# Side-chain chemistry at an antibody interface with 4a-hydroxytetrahydrobiopterin dehydratase

Target, bacterial 4a-hydroxytetrahydrobiopterin dehydratase (residues unprefixed): MAWDQTPERWVREFQFDDFRAAMAFLNRVADVAEELGHHPEIFNVYGRVRLTLTTHDAGNVVTEKDHRLAAAIDALLED

Starting antibody Fv (heavy chain H:, light chain L:, each numbered sequentially): VH: QVQLVQSGAEVKKPGASVKVSCKAFGYSLLIKSVHWVRQAPGQGLEWVGWILPLLGITNYAQKFQGRVTMTRDTSISTAYMELSRLRSDDTAVYYCARLGFRNPERNIWGQGTMVTVSS VL: DIQMTQSPSSVSASVGDRVTIACRASESISSFLNWYQQRPGKAPQLLIYAASKLQSGVPSRFSGSGSGTDFTLTINSLQPEDFATYYCQQSLYYPLTFGGGTKLEIK

Predicted complex (target, then binder):
Amino acid sequence: MAWDQTPERWVREFQFDDFRAAMAFLNRVADVAEELGHHPEIFNVYGRVRLTLTTHDAGNVVTEKDHRLAAAIDALLED
Amino acid sequence: QVQLVQSGAEVKKPGASVKVSCKAFGYSLLIKSVHWVRQAPGQGLEWVGWILPLLGITNYAQKFQGRVTMTRDTSISTAYMELSRLRSDDTAVYYCARLGFRNPERNIWGQGTMVTVSS
Amino acid sequence: DIQMTQSPSSVSASVGDRVTIACRASESISSFLNWYQQRPGKAPQLLIYAASKLQSGVPSRFSGSGSGTDFTLTINSLQPEDFATYYCQQSLYYPLTFGGGTKLEIK
Repeated sequence: MAWDQTPERWVREFQFDDFRAAMAFLNRVADVAEELGHHPEIFNVYGRVRLTLTTHDAGNVVTEKDHRLAAAIDALLED
Repeated sequence: QVQLVQSGAEVKKPGASVKVSCKAFGYSLLIKSVHWVRQAPGQGLEWVGWILPLLGITNYAQKFQGRVTMTRDTSISTAYMELSRLRSDDTAVYYCARLGFRNPERNIWGQGTMVTVSS
Repeated sequence: DIQMTQSPSSVSASVGDRVTIACRASESISSFLNWYQQRPGKAPQLLIYAASKLQSGVPSRFSGSGSGTDFTLTINSLQPEDFATYYCQQSLYYPLTFGGGTKLEIK
């Protein structure tokens, strides 16, 4: 499912088979977020994950930092 | 059909560097991760690291930190692995591979590049 | 890091035999376990993914089972082309890690 895009935020939901798979994905997201110096809002329950991207110090709007983070997250999924 | 084609065999002396190339055919694979895996003669498989080619983000196995550099040239759909300060125990076949997370059935390996380090 | 332990390290068997190879992960990896076959001089080839799913083109005599930490590759009615080295690999956590391999040799 593609990112649901607004000027204020990009949101994407993911479904995994179980909690361990969701956490492994989130740990991969954490790695790329640390490398980029930009981090998502993370929601998780069991295998369900929702990531929300925005730039808080730009007034809670989407910036190039969010675009880069989205591209990195998308690449982690490997199709 | 997707293929990964690697550069040819290399013979190096201890202390030198080697740069192996991995060209993707069948397209758009540089937005996917490219993994590097090596295999010493008669030994098992060892993960070296990966690159996300679009942004150049890398993750290296701790053993290779400080000696390995993974890069890419997206204009020619090519990933690179450079290993410096070579020693004899770096002698191995080096593979590039696409190793899926959610869809591992899209697993594709290059043919391998033999790197021999000898004095 | 997730350590992957394969056993046995080698097996001698005859055509027609049933061979079982074990793989154990140091922590639960759910079903994120791949099996590869590697023939001499060739790159590894994926046989089984998600612990039990056959890759396209792989004969049905190959099967995989297990979840969590304990996994098994089974080859029913061994064929001459099956003499190769087999590796398990966990795909859940970085760094990706492989088992030490199981060399399947003709008796």

All structures and outcomes below are predictions from models, and none has been checked by experiment.

## Round 1: H:p.Ile57Leu

The mutation H:p.Ile57Leu, in CDR-H2, is predicted to be tolerated. Isoleucine rests against Glu35 and Leu36 on a target helix; leucine keeps both and adds Val32. Elsewhere, H:Arg102 gains a hydrogen bond to the Gln15 backbone. The two hydrophobic isomers appear to suit this patch equally well, and the starting design remains the baseline.

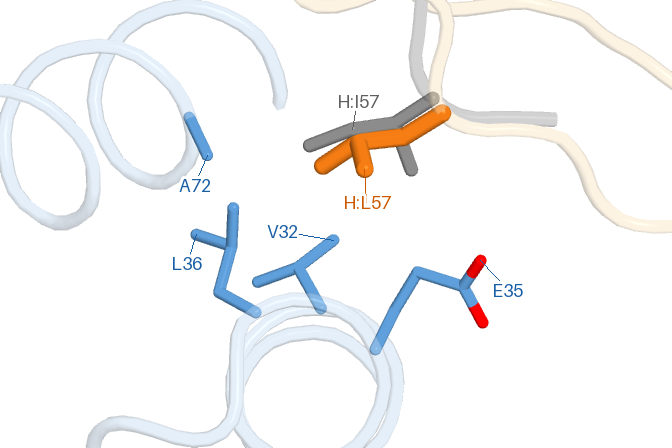
H:p.Ile57Leu, with the old side chain gray, the new one orange, and target residues Val32, Glu35, Leu36 and Ala72 blue. Each close-up shows one of several predicted models, with close polar atoms joined by dashes; the discussion ignores those that don't recur across predictions.

## Round 2: H:p.Phe101Val

With H:p.Phe101Val in CDR-H3, predicted binding is weaker. The phenylalanine lies against Phe25 and Arg28, natural partners for an aromatic ring. The valine variant cannot be placed reliably on the target, so its contacts are unknown, but a short, branched side chain plausibly fails to span the same surface. Phenylalanine stays.

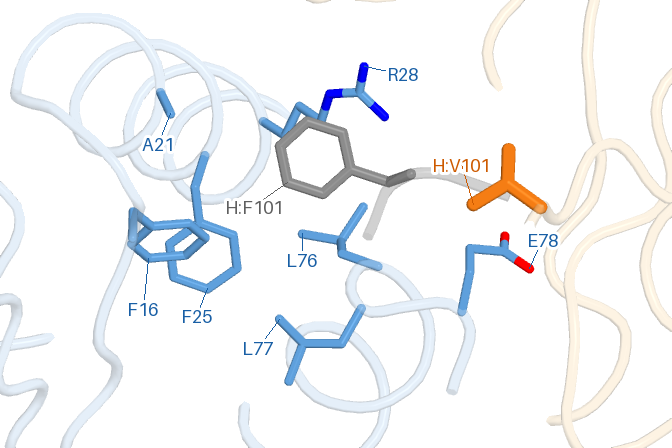
H:p.Phe101Val near Phe25, Arg28 and Leu76, with the variant laid onto the earlier design's pose.

## Round 3: H:p.Leu99His

H:p.Leu99His, also in CDR-H3, leaves predicted binding about the same. Leucine only grazes Glu78, and histidine makes no lasting contact. A position so loosely engaged probably has little to gain or lose from a more polar side chain. The baseline is unchanged.

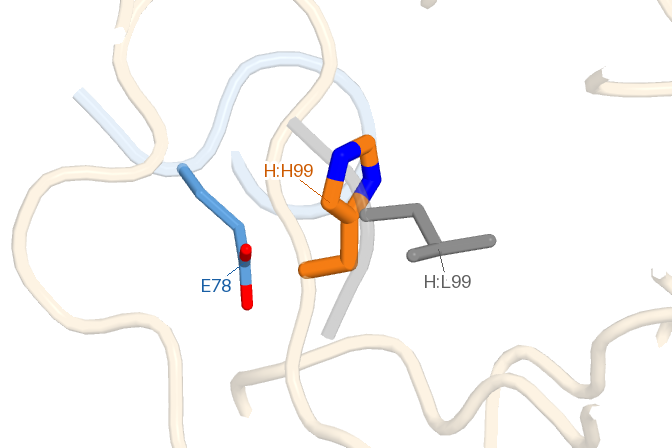
H:p.Leu99His shown with the target's Glu78.

## Round 4: H:p.Arg98Ile

The neighbouring mutation H:p.Arg98Ile is predicted to be neutral. Arginine brushes Glu78, whereas isoleucine has no steady partner, and L:Tyr94 loses its hydrogen bond to Arg28. Removing a positive charge near an acid can be costly, but this pairing seems too marginal to matter here. The mutation is not kept.

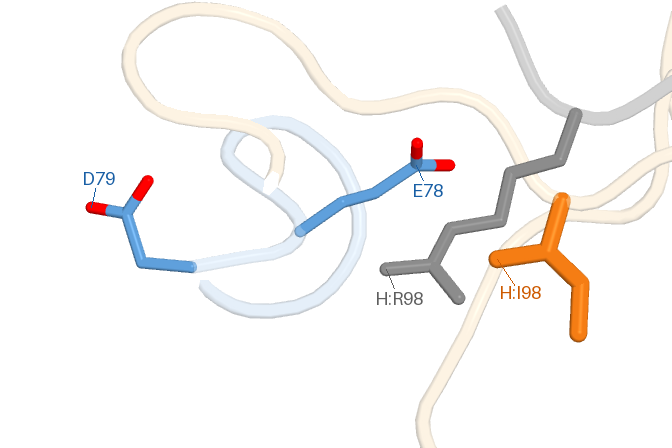
H:p.Arg98Ile near Glu78 and Asp79.

## Round 5: H:p.Leu54Asp

In CDR-H2, H:p.Leu54Asp gives neither a predicted gain nor a loss. Both residues just skim Ala71. Burying a carboxylate without a partner is usually expensive, so this tolerance suggests that the position remains largely exposed to water. The baseline stands.

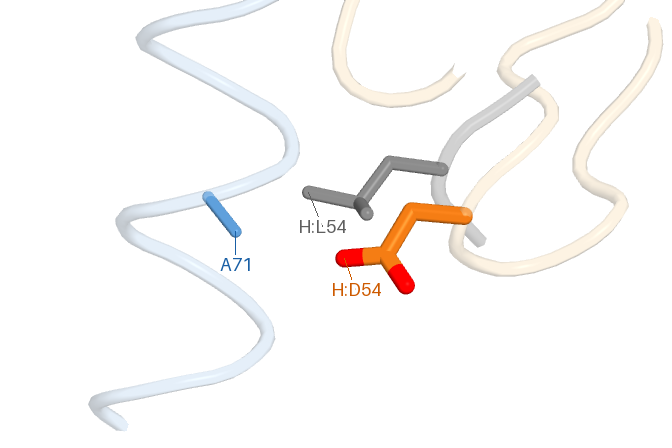
H:p.Leu54Asp beside the target's Ala71.

## Round 6: H:p.Asn103Arg and L:p.Ser91Gly

The variant carrying H:p.Asn103Arg in CDR-H3 and L:p.Ser91Gly in CDR-L3 is a better predicted binder. H:Asn103 hydrogen-bonds to the Asp79 backbone, while arginine makes only glancing contact with Glu78 and Asp79. L:Gly91 preserves serine's backbone hydrogen bond to Arg28, and H:Trp50 now meets Leu76.

A positive charge may suit the target's acidic C-terminus, and glycine may give its loop more room, but neither effect is isolated. Both mutations enter the baseline.

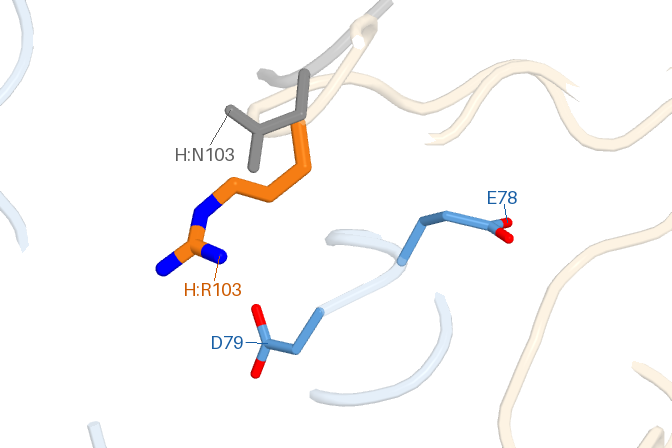
H:p.Asn103Arg with Glu78 and Asp79.

## Round 7: H:p.Arg102Lys and H:p.Arg103Lys

Together, H:p.Arg102Lys and H:p.Arg103Lys in CDR-H3 are predicted to be tolerated. H:Lys102 keeps arginine's packing against Leu77 and adds a hydrogen bond to the Gln15 backbone. H:Lys103 lightly touches Asp79, where arginine also brushes Glu78. Lysine preserves the charge and much of the reach, which probably explains the similar result. The baseline retains both arginines.

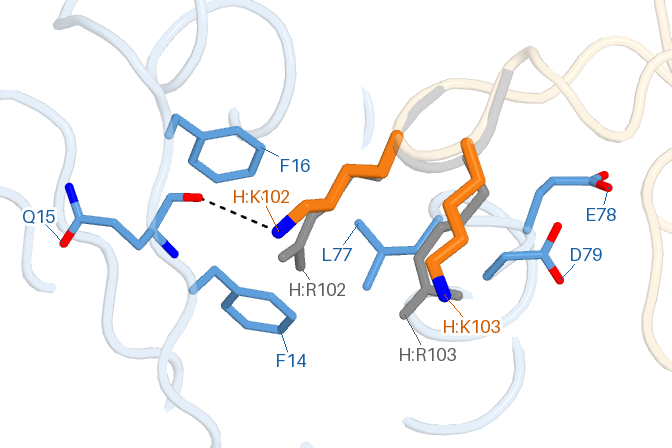
H:p.Arg102Lys and H:p.Arg103Lys among Gln15, Phe16, Leu77, Glu78 and Asp79.

## Round 8: H:p.Ser33Tyr

H:p.Ser33Tyr, in CDR-H1, brings a large predicted gain. Although serine hydrogen-bonds to Glu78 in the starting design, it has no stable contact in the current baseline. Tyrosine nestles against Val32, Ala75, Leu76 and Asp79 and hydrogen-bonds to the Ala72 backbone. Around it, H:Trp50 shifts from Leu76 to Val32, while H:Leu52 and H:Leu55 gain packing against Ala72.

The likely explanation is that the ring fills a hydrophobic space between target helices while its hydroxyl finds a polar partner. This variant becomes the baseline.

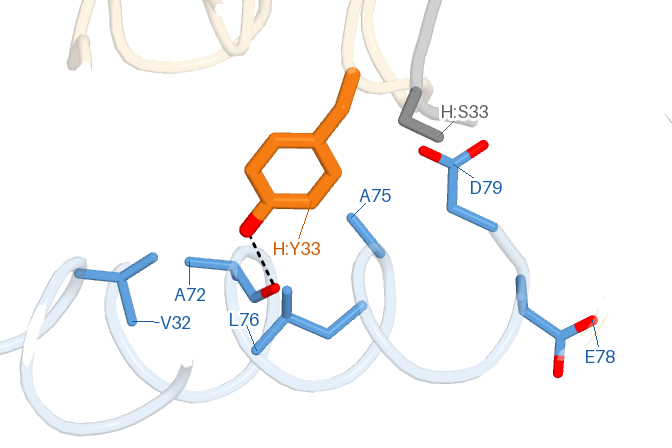
H:p.Ser33Tyr amid Val32, Ala72, Ala75, Leu76 and Asp79.

## Round 9: H:p.Lys32Gly and L:p.Tyr93Leu

Predicted binding hardly moves with H:p.Lys32Gly in CDR-H1 and L:p.Tyr93Leu in CDR-L3. H:Lys32 grazes Glu78, and glycine is similarly tenuous at Ala75 and Asp79. L:Leu93 packs against Asn27, replacing tyrosine's faint contacts with Arg20, Ala24 and Arg28.

New hydrogen bonds join the H:Tyr33 backbone to Asp79 and H:Arg106 to the Glu78 backbone, but L:Ser28 leaves Arg20. These changes may offset one another. Neither mutation is carried forward.

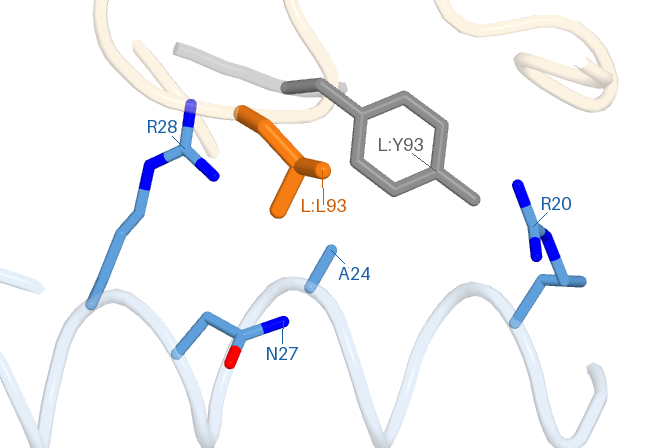
L:p.Tyr93Leu with Arg20, Ala24, Asn27 and Arg28.

## Round 10: L:p.Gly91Glu

L:p.Gly91Glu, in CDR-L3, is predicted to be damaging. The backbone hydrogen bond to Arg28 survives, and L:Tyr93 gains packing against Asn27, but H:Arg102 and H:Arg103 lose their main-chain hydrogen bonds to the Asp79 backbone. Glutamate forms no salt bridge with Arg28 despite the opposite charge. Its bulk or charge may instead disturb CDR-H3, so the baseline keeps glycine.

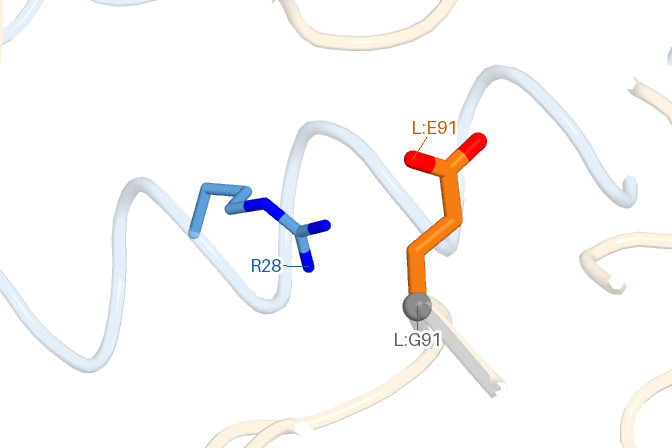
L:p.Gly91Glu beside Arg28, with the old binder laid onto the new pose.

## Round 11: H:p.Arg102Leu

With H:p.Arg102Leu in CDR-H3, predicted binding is stronger. Both residues pack against Phe16 and Leu77 and form a backbone-to-backbone hydrogen bond with Asp79, so the contacts alone do not explain the difference. Leucine plausibly covers these hydrophobic partners without the cost of stripping water from a charged group, a cost that lysine would share with arginine. Leucine joins the baseline.

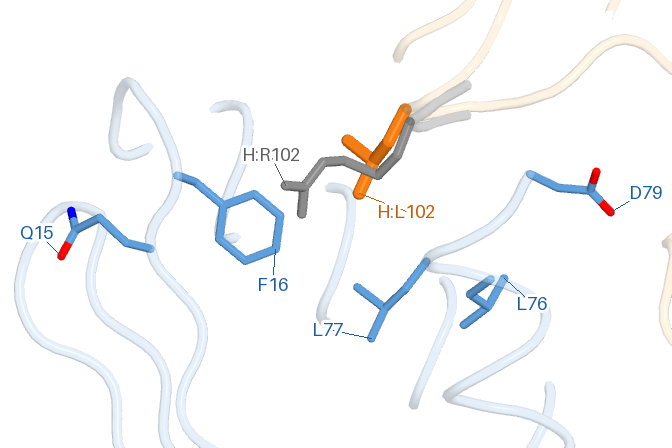
H:p.Arg102Leu near Phe16, Leu77 and Asp79.

## Round 12: H:p.Gly100Arg and L:p.Ser30Thr

Combining H:p.Gly100Arg in CDR-H3 with L:p.Ser30Thr in CDR-L1 yields a comparable predicted binder. Where glycine scarcely reaches Asp79, arginine forms salt bridges with Glu78 and Asp79, packs against Glu78 and hydrogen-bonds to its backbone. L:Thr30 trades serine's hydrogen bond to Asp18 for packing against Arg20, and L:Tyr93 settles onto Ala24.

Meanwhile, H:Tyr33 loses its packing against Asp79, H:Phe101 its backbone bond to that residue, and H:Asn59 its hydrogen bond to Asp31. New salt bridges evidently need not improve an interface when other contacts give way. The baseline is unchanged.

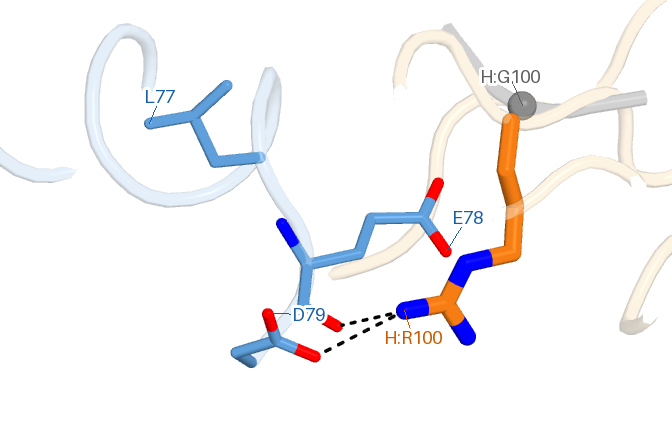
H:p.Gly100Arg alongside Leu77, Glu78 and Asp79.

## Round 13: H:p.Leu55Val and H:p.Ile57Tyr

The CDR-H2 pair H:p.Leu55Val and H:p.Ile57Tyr produces a large predicted loss. Leucine packs against Leu36, Arg68 and Ala72, while the shorter valine holds none of them. H:Tyr57 retains isoleucine's partners, Val32, Glu35 and Leu36. However, H:Tyr33 and H:Trp50 both lose Val32, and H:Tyr33 also loses its hydrogen bond to Ala72.

Valine may leave a gap, the new tyrosine may crowd its neighbours, or both; this round cannot separate them. Both mutations are dropped.

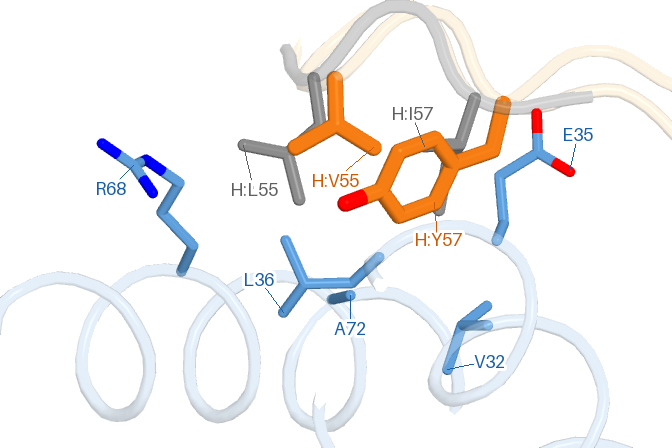
H:p.Leu55Val and H:p.Ile57Tyr with Val32, Glu35, Leu36, Arg68 and Ala72.

## Round 14: H:p.Tyr33Asn

The CDR-H1 variant H:p.Tyr33Asn is a far poorer predicted binder. Tyrosine's broad packing and its hydrogen bond to Ala72 give way to faint contact with Leu76 and Asp79. H:Trp50 also loses Val32, H:Phe101 loses Ala24, and H:Arg103 loses its backbone bond to Asp79. Like serine, asparagine can form hydrogen bonds but apparently lacks the reach and nonpolar surface for this site. Tyrosine is retained.

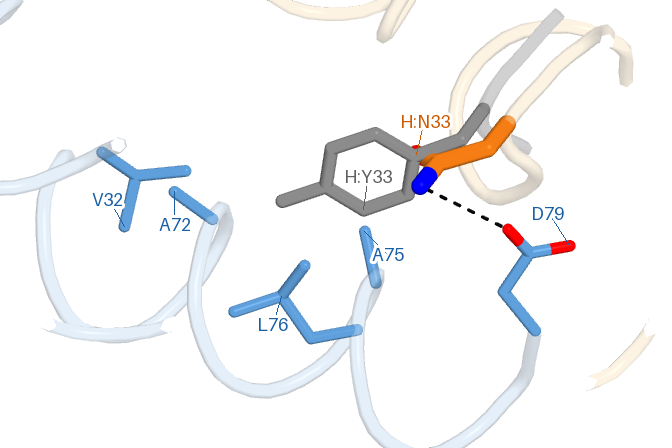
H:p.Tyr33Asn among Val32, Ala72, Ala75, Leu76 and Asp79.

## Round 15: H:p.Phe101Gln

H:p.Phe101Gln, in CDR-H3, is a predicted loss. Phenylalanine packs against Ala24, Phe25 and Arg28, with its backbone bonded to that of Asp79. Glutamine hydrogen-bonds to Arg28, makes backbone bonds to Arg28 and Asp79, and lies against both and Leu76.

Elsewhere, H:Ile31 gains contact with Glu78, H:Asn59 with Glu35 and H:Leu102 with Phe25, but H:Leu55 leaves Leu36, and H:Ile57 leaves Val32 and Glu35. Taken with the valine result, this suggests a need for a large nonpolar ring that extra hydrogen bonds do not replace. The baseline stands.

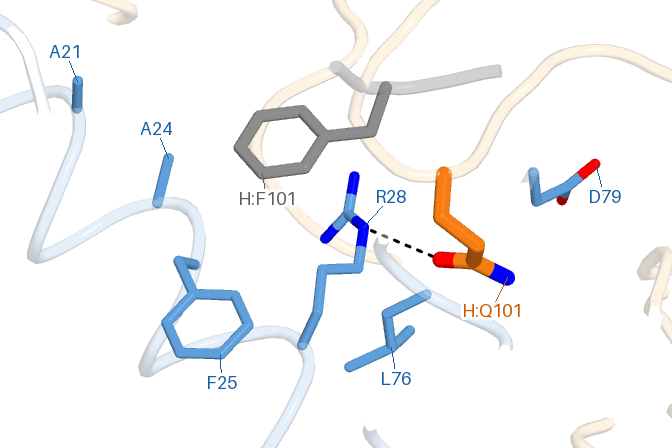
H:p.Phe101Gln with Ala24, Phe25, Arg28, Leu76 and Asp79.

## Round 16: H:p.Ile31Lys and L:p.Tyr93Asn

Pairing H:p.Ile31Lys in CDR-H1 with L:p.Tyr93Asn in CDR-L3 is predicted to be advantageous. Lysine, like isoleucine, merely brushes Ala75. L:Tyr93 hydrogen-bonds to Arg20 in this baseline, whereas asparagine only skims Ala24, Asn27 and Arg28. These contacts do not account for the gain. More polar residues may suit the rim of the interface, but neither mutation can be credited alone. Both are carried forward.

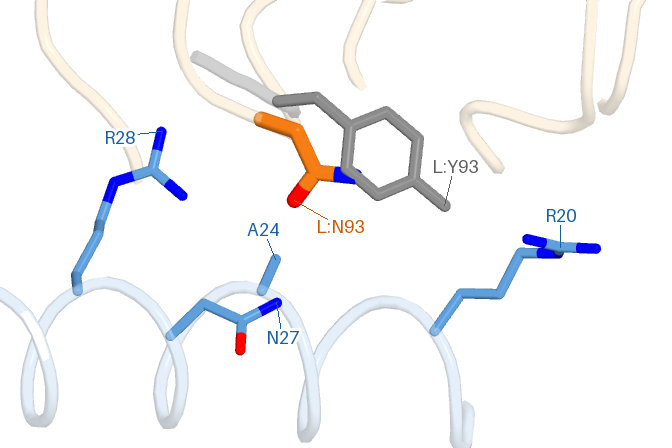
L:p.Tyr93Asn near Arg20, Ala24, Asn27 and Arg28.

## Round 17: H:p.Arg103Gly

After H:p.Arg103Gly in CDR-H3, predicted binding is weaker. In this baseline, arginine packs against Glu78 and Asp79, forms a salt bridge with Glu78 and pairs its backbone with that of Asp79. Glycine sustains none of this. H:Tyr33 loses its packing against Asp79, H:Phe101 its backbone bond there, and H:Asn59 its bond to Asp31, although L:Phe32 gains Ala24. Lost charge and added flexibility probably loosen the loop's hold on the C-terminus. Arginine stays.

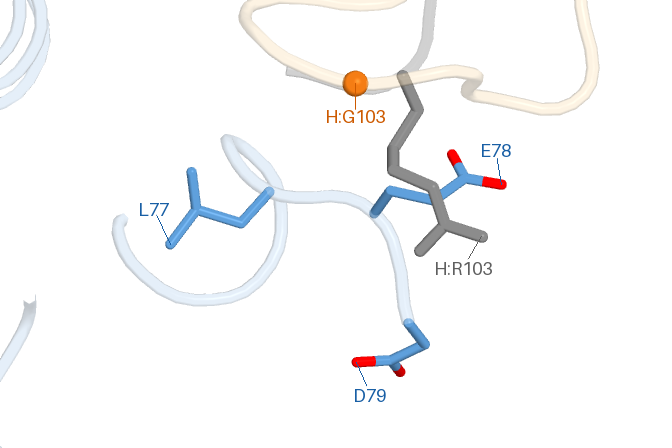
H:p.Arg103Gly beside Leu77, Glu78 and Asp79.

## What this target wants from a binder

The best design overall is the variant from round 16, a far better predicted binder than the start. It carries H:p.Ile31Lys, H:p.Ser33Tyr, H:p.Arg102Leu, H:p.Asn103Arg, L:p.Ser91Gly and L:p.Tyr93Asn.

Final sequence: VH: QVQLVQSGAEVKKPGASVKVSCKAFGYSLLKKYVHWVRQAPGQGLEWVGWILPLLGITNYAQKFQGRVTMTRDTSISTAYMELSRLRSDDTAVYYCARLGFLRPERNIWGQGTMVTVSS VL: DIQMTQSPSSVSASVGDRVTIACRASESISSFLNWYQQRPGKAPQLLIYAASKLQSGVPSRFSGSGSGTDFTLTINSLQPEDFATYYCQQGLNYPLTFGGGTKLEIK

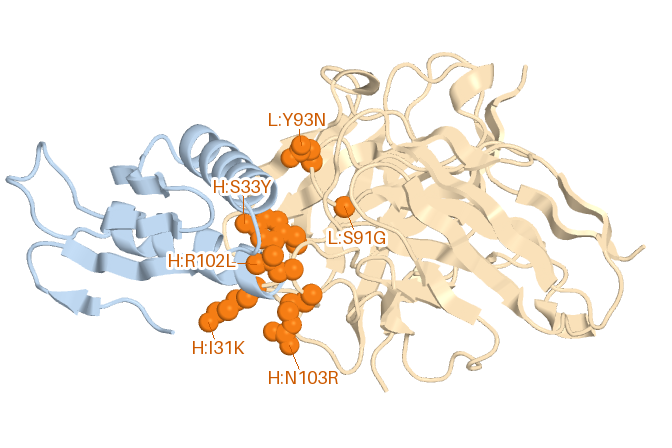
The whole final complex, with the target pale blue, the binder pale orange, and side chains that differ from the start as orange spheres.

Above all, the predictions favor filling the hydrophobic surface formed by Val32, Leu36, Ala72, Ala75 and Leu76. H:Tyr33 supplies an aromatic ring with a hydrogen-bonding tip, supported by H:Trp50 and the aliphatic H:Leu52, H:Leu55 and H:Ile57, where leucine also serves.

In CDR-H3, they favor an aromatic H:Phe101 against Phe25 and Arg28, a nonpolar H:Leu102 against Phe16 and Leu77, and a long, positive residue such as H:Arg103 beside Glu78. The backbone of this stretch holds Asp79. In the light chain, they favor a small residue such as L:Gly91, which joins L:Leu92 in hydrogen-bonding to Arg28 through the backbone.

The predictions disfavor small polar replacements for H:Tyr33, removing the ring of H:Phe101, glycine in place of H:Arg103, glutamate in place of L:Gly91, and shortening H:Leu55 while enlarging H:Ile57. Peripheral residues such as H:Leu54 and H:Leu99 allow more freedom, but added polar contacts bring no predicted benefit here when established packing is lost along the way.